A tryptophan on a helix of the target, a nucleotidyltransferase family protein from a Nitrospirota bacterium, lies at the centre of the site considered here. Two tyrosines and a glutamate share its helix, with strands and a proline-rich loop nearby. The binder is a nanobody, numbered sequentially along its chain rather than by an antibody scheme. All structures and binding outcomes here come from computation, and none is measured.

Target sequence: MTRPDAEWIAEALAKTGLKADIVGSLALKKQSHHDIDLTVQILEDRDYQTYWYALEQLGFRYERTDPPPSGEIWVGRSRDGTSLVLDMHPVGRHPEQHYPRLSH

Starting nanobody: QVQLVESGGGLVQPGGRLRLSCAASGFTGDILHMQWYRQSPGTERELVAAISNLSGRIDYGDSVKGRFTISRDNAKTTVYLEMNSLKPEDTATYYCSAKYYRSEYWGRGTQVTVSS

Folding the sequences together gives this model.
């Protein structure tokens, strides 16, 4: 629920080659309740799978997709064990016409 | 076209067993993630179990851990929930959901009632 947690997640996504940015109330330095808001840029269909896998490797679990202005909700824990909720916003290429095969 | 159909719900005594199934059809590509949720009247829905087709990761809600087991068939189009040691508080409508790339689909639910 803090800016360092959001930075940790954004850095982990960046290590995969994805572009992720902190947005919403944390970007404006306002207290977010339990949600950390990030965008992740999807340029190719496999970027979506990369983003998904990266969050699972950090220990987060996909929970649901909420209507706008929310996105894909992930739940997990910070490095200090505190519960975190991520409100993730994949942006860019829309995949509805193309359903990519899973890698791996 | 795209469809998730749950089955296997019913009335069972405390300590009993049930097996739920969720059959997915109409998907032309790989389903990324499948999960079971439940909801009792007057409550928010809660996660029961989830399985990732991408990583193979399995997650359980705290209240069912050790009693329920999620699995799926080899074609990854049917997910199962084995429910053991059932308690009255497990009474709920159980919903299946599937993440198909960026789209999320939900079934209509199956009722599980645990009562003496």
């Amino acid at each position: 629920m803090t800016r360092p947690d959001a930075e940790w997640i954004a850095e982990a996504l960046a290590k995969t080659g994805l572009k992720a940015d902190i947005v919403g109330s944390l970007a404006l330095k306002k207290q977010s309740h339990h949600d950390i808001d990030l965008t992740v840029q999807i340029l190719e269909d496999r970027d979506y799978q990369t983003y998904w896998y990266a969050l699972e490797q950090l220990g987060f679990r996909y929970e649901r997709t909420d209507p706008p202005p929310s996105g894909e909700i992930w739940v997990g824990r910070s490095r200090d064990g505190t519960s975190l909720v991520l409100d993730m916003h994949p942006v860019g290429r829309h995949p509805e016409q193309h359903y990519p095969r899973l890698s791996h | 076209q795209v469809q998730l159909v749950e089955s296997g719900g019913g009335l069972v005594q405390p300590g009993g067993r049930l097996r739920l199934s969720c059959a997915a059809s109409g998907f032309t590509g790989d389903i990324l993630h499948m999960q079971w949720y439940r909801q009792s009247p007057g409550t928010e829905r809660e996660l029961v179990a989830a399985i990732s087709n991408l990583s193979g990761r399995i997650d359980y809600g705290d209240s069912v851990k050790g009693r329920f087991t999620i699995s799926r068939d080899n074609a990854k189009t049917t997910v199962y929930l084995e429910m053991n040691s059932l308690k009255p508080e497990d009474t709920a409508t159980y919903y299946c959901s599937a993440k198909y790339y960026r789209s999320e689909y939900w079934g209509r639910g199956t009722q599980v009632t645990v009562s003496s």

In the starting model, binder Leu32, His33, Leu54 and Lys99 surround that tryptophan, target Trp52. CDR2 hydrogen-bonds to target Glu56, while CDR3 reaches target Tyr48, the strands and the loop. Each trial is compared with the parent, the best design up to that point.

Trial 1, K99Y/Y101L in CDR3, is predicted to diminish binding greatly. In the parent, binder Lys99 lies against target Trp52 and Tyr62, hydrogen-bonds to Thr65 and forms a salt bridge with Glu72. Binder Tyr101 rests on target Asp45, Tyr48, Pro95 and Pro100. The variant cannot be placed reliably, but losing both a paired charge and a broad ring is a plausible cause.

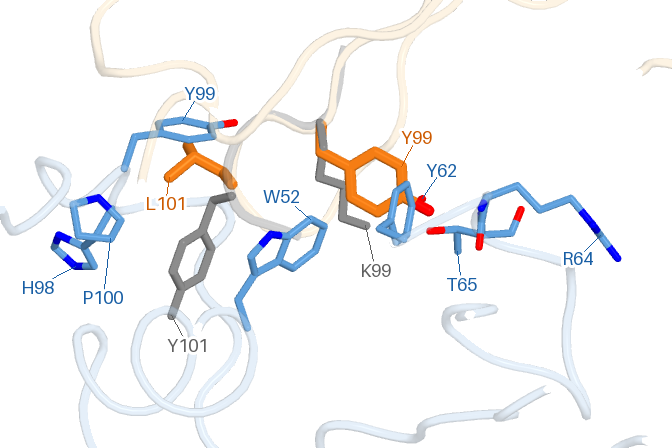
K99Y/Y101L is overlaid on the parent's pose, with old side chains in gray, new ones in orange and target residues, including Trp52, Tyr62 and Pro100, in blue. The close-ups each come from a single predicted structure, whose polar contacts are dashed; some don't hold up in repeat predictions, and the text doesn't count them.

Trial 2 introduces L32F/D59P/K99L/Y101R and is predicted to diminish binding sharply, leaving no dependable pose. Binder Leu32 originally touches target Tyr48 and Trp52, and binder Asp59 touches target Arg61. Leucine at 99 cannot pair with target Glu72, arginine at 101 replaces a packing ring with a flexible charge, and proline may distort CDR2. The four effects cannot be separated.

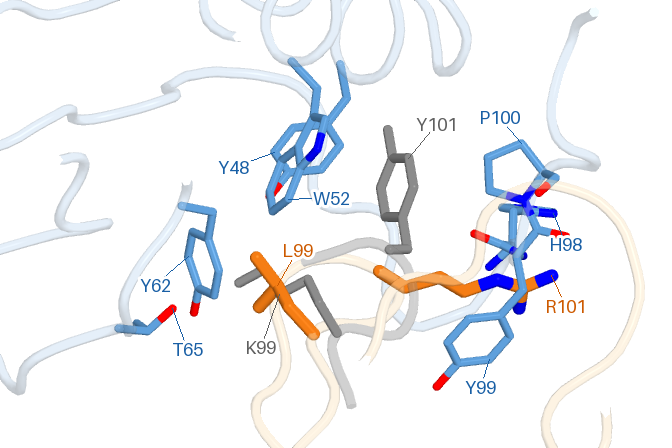
Y101R and K99L are superimposed on the parent's pose near target Tyr48, Trp52 and Tyr62.

In trial 3, the CDR2 pair L54I/S55D is predicted to diminish binding greatly. The parent's Leu54 sits against target Gln49, Trp52 and Tyr53, and its Ser55 hydrogen-bonds to target Glu56. The new contacts are uncertain, although aspartate would bring a negative charge beside that glutamate and may be repelled.

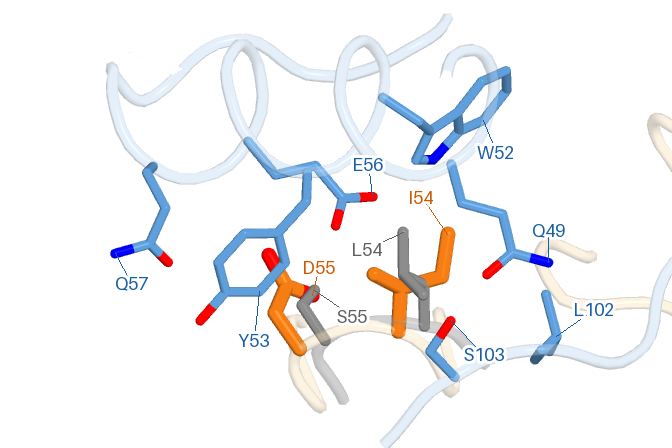
L54I/S55D is laid onto the parent's pose beside target Trp52, Tyr53 and Glu56.

T28N/S52G, in trial 4, is predicted to diminish binding. Binder Thr28 in CDR1 only grazes target Tyr99, whereas binder Ser52 in CDR2 hydrogen-bonds to target Glu56. Glycine removes that hydroxyl and may loosen the backbone, though the variant gives no trustworthy pose to confirm this.

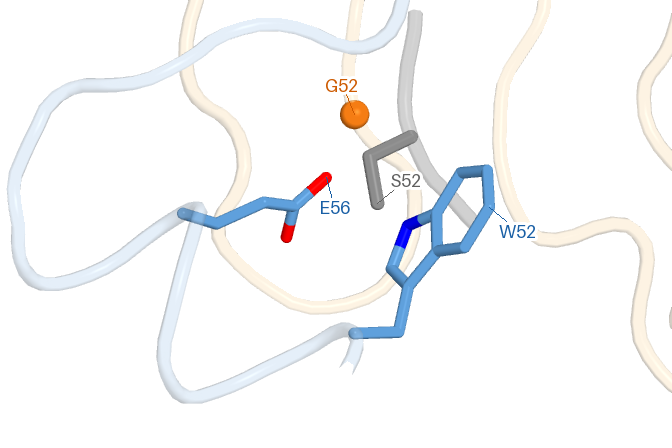
S52G is shown with target Trp52 and Glu56.

Trial 5 pairs H33R with R102P and is predicted to diminish binding severely. Binder His33 in CDR1 packs against target Trp52 and Tyr62. Binder Arg102 in CDR3 lies along target Tyr48, Pro90 and Pro95 and bonds to the backbone of Pro90 and Arg93. The variant's placement is unresolved, but arginine may fit poorly beside the two rings, and proline cannot make those hydrogen bonds.

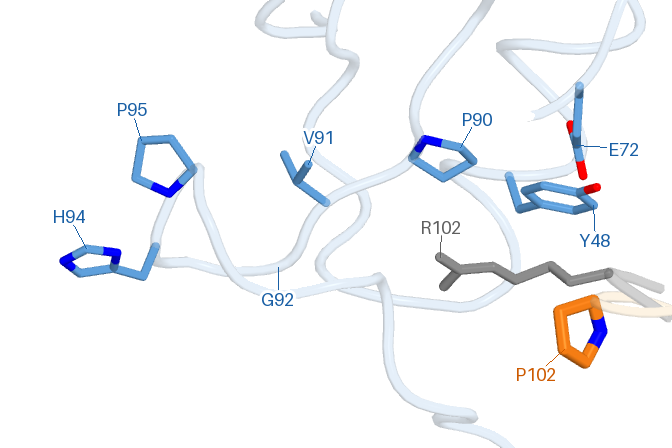
R102P appears with target Tyr48, Pro90 and Pro95.

The replacements of trial 6, I31L/L32R/Y101F/E104M, are predicted to diminish binding greatly, and no reliable complex emerges. Binder Ile31 is peripheral, and phenylalanine keeps the ring at 101. More suspect are the charge introduced at 32, against target Tyr48 and Trp52, and the loss of hydrogen bonds from binder Glu104 in CDR3 to target Tyr62 and the Thr65 backbone.

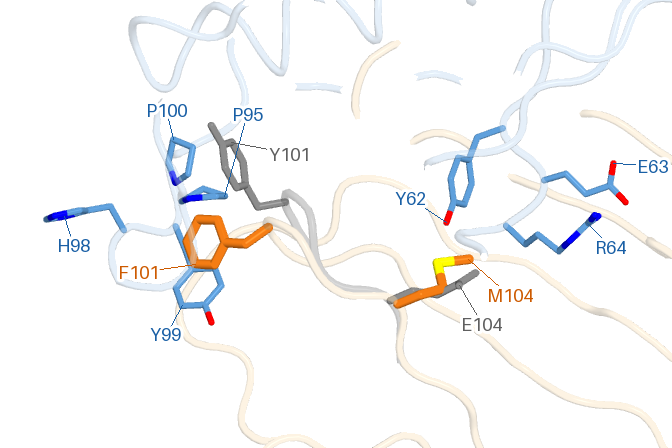
Y101F and E104M are overlaid on the parent's pose near target Tyr62, Pro95 and Pro100.

With H33V/N53M/K99Y/Y101V, trial 7 is predicted to diminish binding sharply. Binder Asn53 scarcely reaches the target, but the valines replace two packing rings, and tyrosine at 99 forfeits the salt bridge to target Glu72. Any of these losses could explain why the variant finds no settled position.

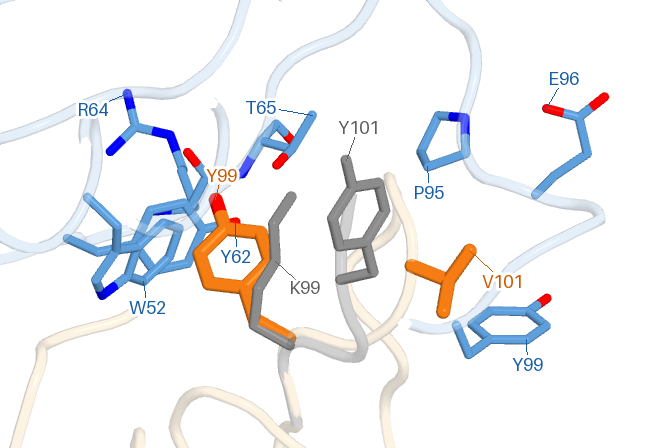
Y101V and K99Y are set on the parent's pose beside target Trp52, Tyr62 and Pro95.

Trial 8, D30S/L54R, is predicted to diminish binding. Binder Asp30 in CDR1 touches target Leu102 and bonds to its backbone, which a shorter serine may not reach. Arginine at 54 would put a charge where leucine covers target Trp52 and Tyr53. Both readings are tentative, since the new pose is uncertain.

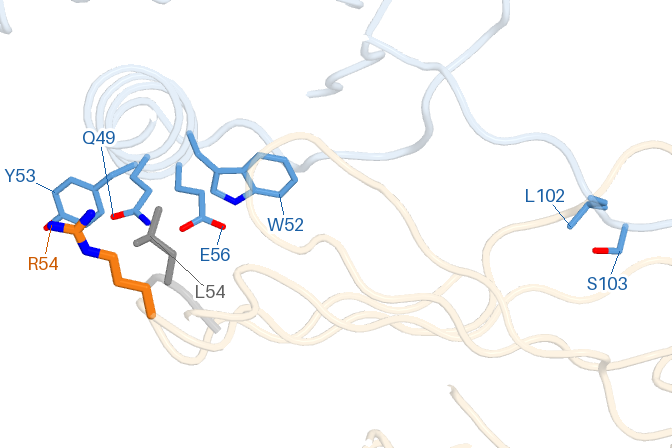
L54R is shown with target Gln49, Trp52 and Tyr53.

In trial 9, the CDR3 pair Y101W/R102Y is predicted to boost binding. Binder Trp101 keeps the packing against target Asp45, Tyr48 and Pro100 and its own backbone's bond to Tyr48. It leaves target Pro95 but adds Gln49, Tyr99, Leu102 and a hydrogen bond to the Pro100 backbone. Binder Tyr102 gives up arginine's hydrogen bonds and lies against target Tyr48, Arg93 and Pro95, while binder Asp30 gains a salt bridge to target Arg101. Broader aromatic surfaces probably fill the space between helix and loop better. Both replacements are carried forward in the new parent.

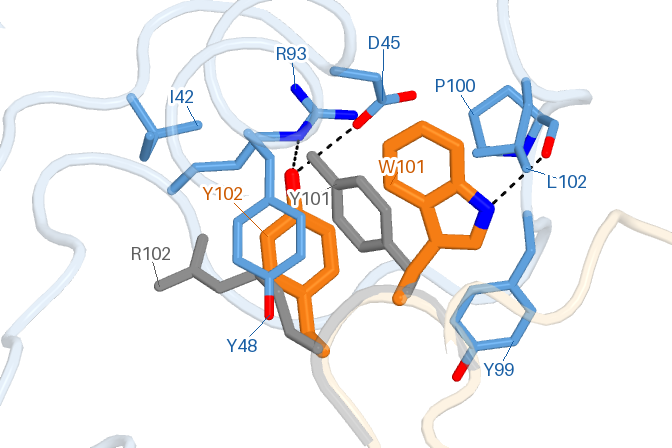
Y101W/R102Y is shown among target Asp45, Tyr48, Arg93 and Pro100.

Trial 10 makes S55T/Y105L and is predicted to diminish binding greatly. Binder Thr55 retains serine's contact with target Tyr53 and its bond to Glu56, and the replacement at CDR3 position 105 loses only a glancing touch on target Tyr99. Binder Asp30 also loses its salt bridge and hydrogen bond to the target loop. These changes do not readily explain so large a drop.

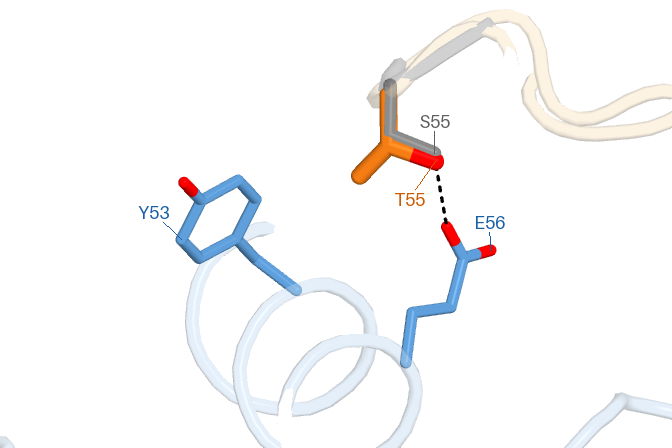
S55T is shown by target Tyr53 and Glu56, with the parent laid onto the new pose.

L32N/N53W, in trial 11, is predicted to diminish binding. Binder Asn32 still touches target Trp52 and gains a hydrogen bond to Gln49, but lacks leucine's packing against target Tyr48 and Leu102. Binder Trp53 finds no lasting partner, and binder Asp30 loses its polar links to the loop. A small polar side chain at 32 seems a poor match for its aromatic surroundings.

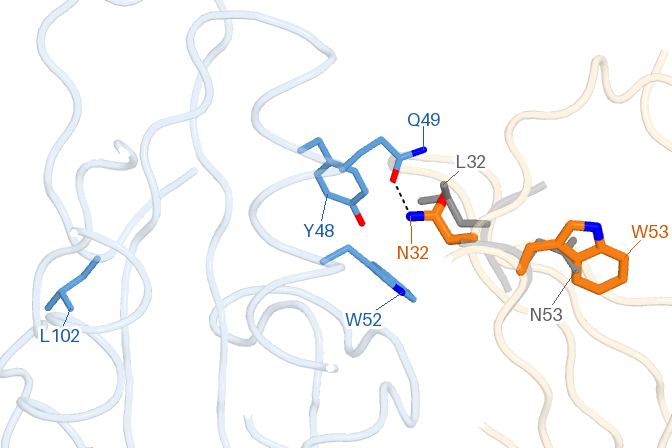
L32N/N53W appears with target Tyr48, Gln49, Trp52 and Leu102.

In trial 12, E104D/Y105S is predicted to diminish binding. Binder Asp104 preserves the bond to the target Thr65 backbone and adds one to Tyr62, while binder Ser105 makes no stable contact. Elsewhere, binder Arg57 gains a bond to the target Glu56 backbone, and binder Asp30 loses its salt bridge and hydrogen bond. This mixed exchange offers no clear cause.

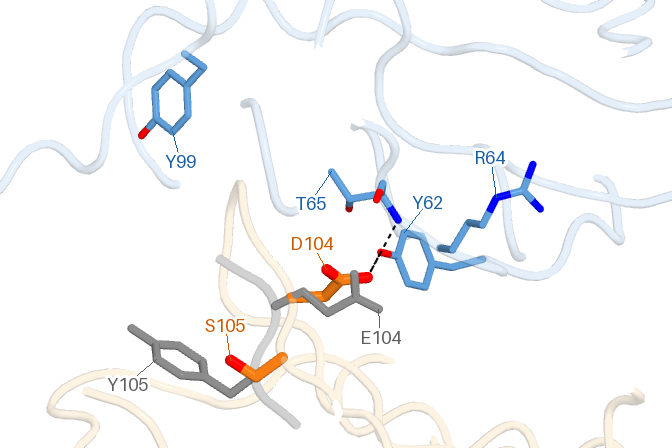
E104D/Y105S is shown with target Tyr62, Arg64, Thr65 and Tyr99.

Trial 13 combines S55I/D59F/Y100G/Y102L and is predicted to diminish binding severely, with no credible pose. Isoleucine at 55 has no hydroxyl for target Glu56, and phenylalanine at 59 adds bulk beside target Arg61. CDR3 also loses two rings, one resting on target Tyr99 and the other on Tyr48, Arg93 and Pro95, so several parts of the interface may suffer together.

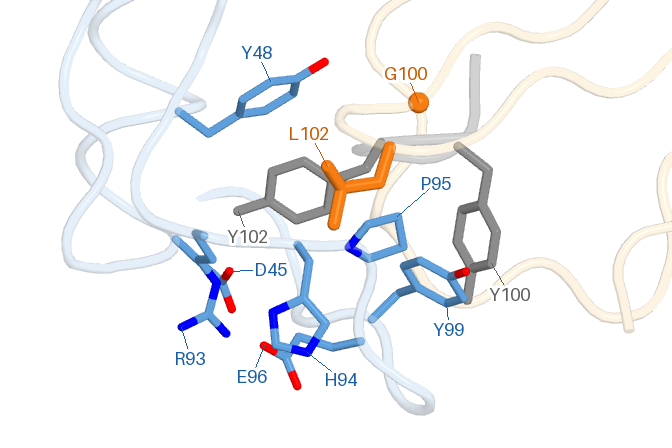
Y102L and Y100G are superimposed on the parent's pose near target Tyr48, Pro95 and Tyr99.

The set D30E/N53I/W101Y/Y102V in trial 14 is predicted to diminish binding greatly. Binder Tyr101 keeps target Asp45 and Tyr48 and bonds to Gln49, but misses the loop that tryptophan reaches. Binder Val102 touches only target Tyr48, and binder Glu30 and Ile53 make little or no contact. Binder Leu32, Tyr100 and Glu104 also shed contacts, suggesting that the smaller CDR3 side chains no longer bridge helix and loop.

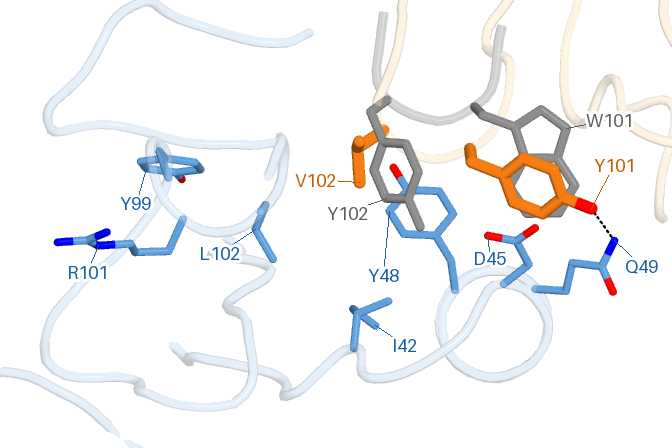
W101Y and Y102V are shown with target Asp45, Tyr48, Gln49 and Tyr99.

Trial 15, G29E/S52A/D59A/Y102F, is predicted to diminish binding sharply. The alanines remove the hydroxyl that bonds to target Glu56 and shorten the side chain beside target Arg61. Glutamate adds bulk and charge where binder Gly29 skims the target loop, while position 102 keeps its ring without the hydroxyl. Lacking a reliable pose, the cause stays open.

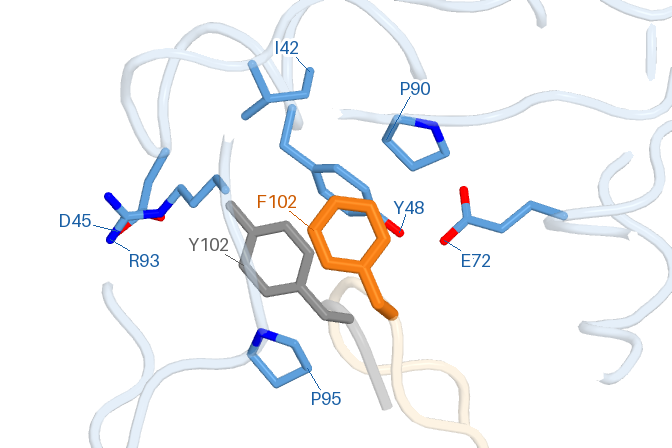
Y102F is overlaid on the parent's pose near target Tyr48, Arg93 and Pro95.

In trial 16, the CDR1 pair G29V/D30M is predicted to diminish binding greatly. Neither new residue holds a contact, whereas the parent's Asp30 engages target Arg101 and Leu102. Binder Leu32, Leu54 and Tyr100 also part from target Leu102, Tyr53 and Tyr99, respectively. Replacing a flexible glycine and a polar residue may reshape CDR1 and unsettle the packing around it.

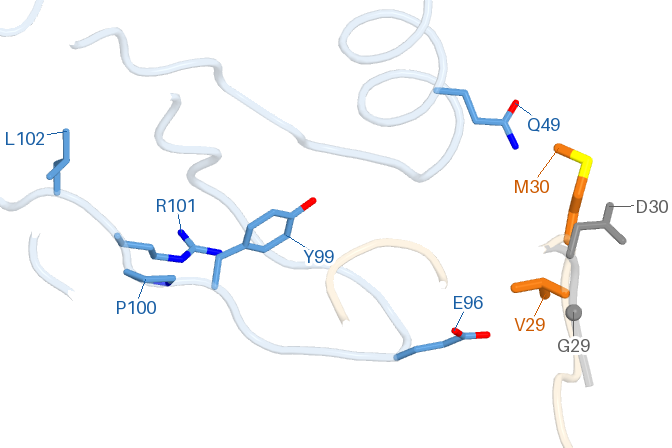
G29V/D30M appears with target Tyr99, Pro100, Arg101 and Leu102.

Trial 17 introduces L32F/L54I/D59N/Y105L and is predicted to boost binding. Binder Phe32 packs against target Tyr48, Gln49 and Trp52, leaving Leu102. Binder Ile54 keeps target Trp52 and Tyr53 but not Gln49, binder Asn59 stays on target Arg61, and binder Leu105 has no steady partner. The pose shifts, so that binder Trp101 reaches target His104 and binder Tyr102 bonds to the target Pro100 backbone. Binder Asp30 trades its loop contacts for a hydrogen bond to target Gln49, so its salt bridge appears dispensable.

A ring at 32 plausibly suits the aromatic helix face, but no replacement is isolated. L32F, L54I and Y105L each also occur in an earlier losing trial, which shows that a poor combination does not rule out its members. All four pass into the new parent.

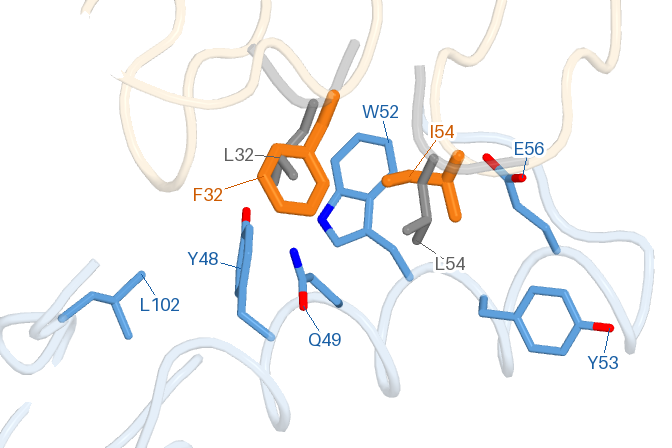
L54I and L32F are shown with target Tyr48, Gln49, Trp52 and Tyr53.

With T28I/S55R/R57S/Y102V, trial 18 is predicted to diminish binding severely, and the complex is poorly defined. The parent's Thr28 and Arg57 make little or no contact. The likelier costs are the hydroxyl of binder Ser55, bonded to target Glu56, and the ring of binder Tyr102, whose spread across target Tyr48, Pro90, Tyr99, Pro100 and Leu102 a valine could hardly match.

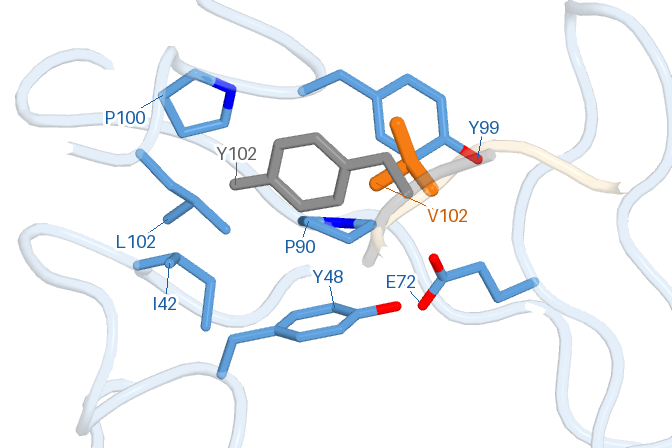
Y102V is laid onto the parent's pose among target Tyr48, Pro90, Tyr99 and Pro100.

Trial 19, D30R/S52R/N59P/E104Y, is predicted to diminish binding greatly. In the parent, Asp30 bonds to target Gln49, binder Ser52 to target Glu56, and binder Glu104 to target Tyr62 and the Thr65 backbone. No dependable pose results, but bulkier side chains may crowd these polar sites, and proline may strain the binder backbone opposite target Arg61.

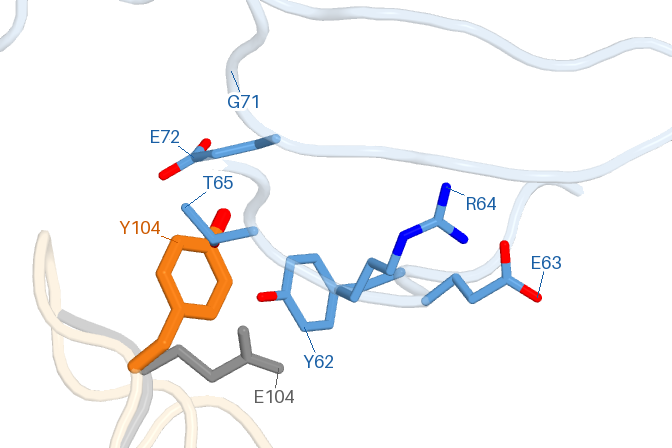
E104Y is overlaid on the parent's pose beside target Tyr62, Arg64 and Thr65.

The best design overall is that of trial 17. It carries L32F/L54I/D59N/Y101W/R102Y/Y105L, a set predicted to boost binding greatly over the starting nanobody.

Final sequence: QVQLVESGGGLVQPGGRLRLSCAASGFTGDIFHMQWYRQSPGTERELVAAISNISGRINYGDSVKGRFTISRDNAKTTVYLEMNSLKPEDTATYYCSAKYWYSELWGRGTQVTVSS

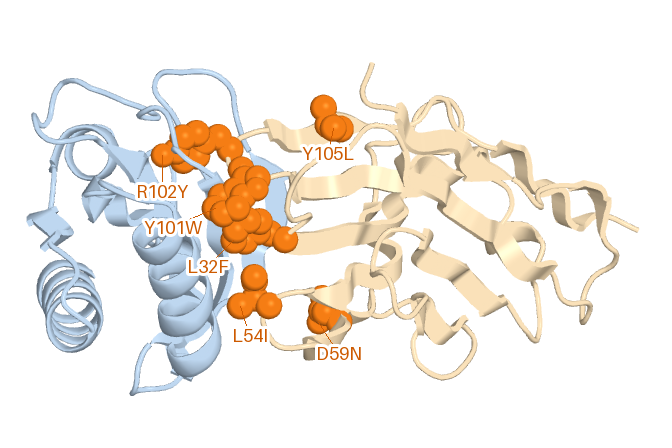
The whole final complex is shown with the target in pale blue, the binder in pale orange and side chains that differ from the start as orange spheres.

Against this target, the predictions favor a binder that covers the aromatic helix face with rings and nonpolar side chains. Binder Phe32, His33 and Ile54 enclose target Trp52 and extend to Tyr48, Tyr62 and Tyr53. Large aromatics at binder 101 and 102, best as tryptophan and tyrosine together, span from target Tyr48 to the loop. Around this core, the favored designs keep serines at binder 52 and 55 for target Glu56, lysine at binder 99 for target Glu72 and Thr65, glutamate at binder 104 for target Tyr62 and Thr65, and Gly29 and Asp30 in CDR1. Binder position 59 accepts aspartate or asparagine, and 105 makes little direct contact.

The predictions disfavor aliphatic residues at binder 101 and 102, charged or polar ones at 32, arginine at 54, loss of the positive charge at 99, and replacement of either serine. Because every trial changes several residues at once, these preferences are better supported as combinations than as rules for single positions.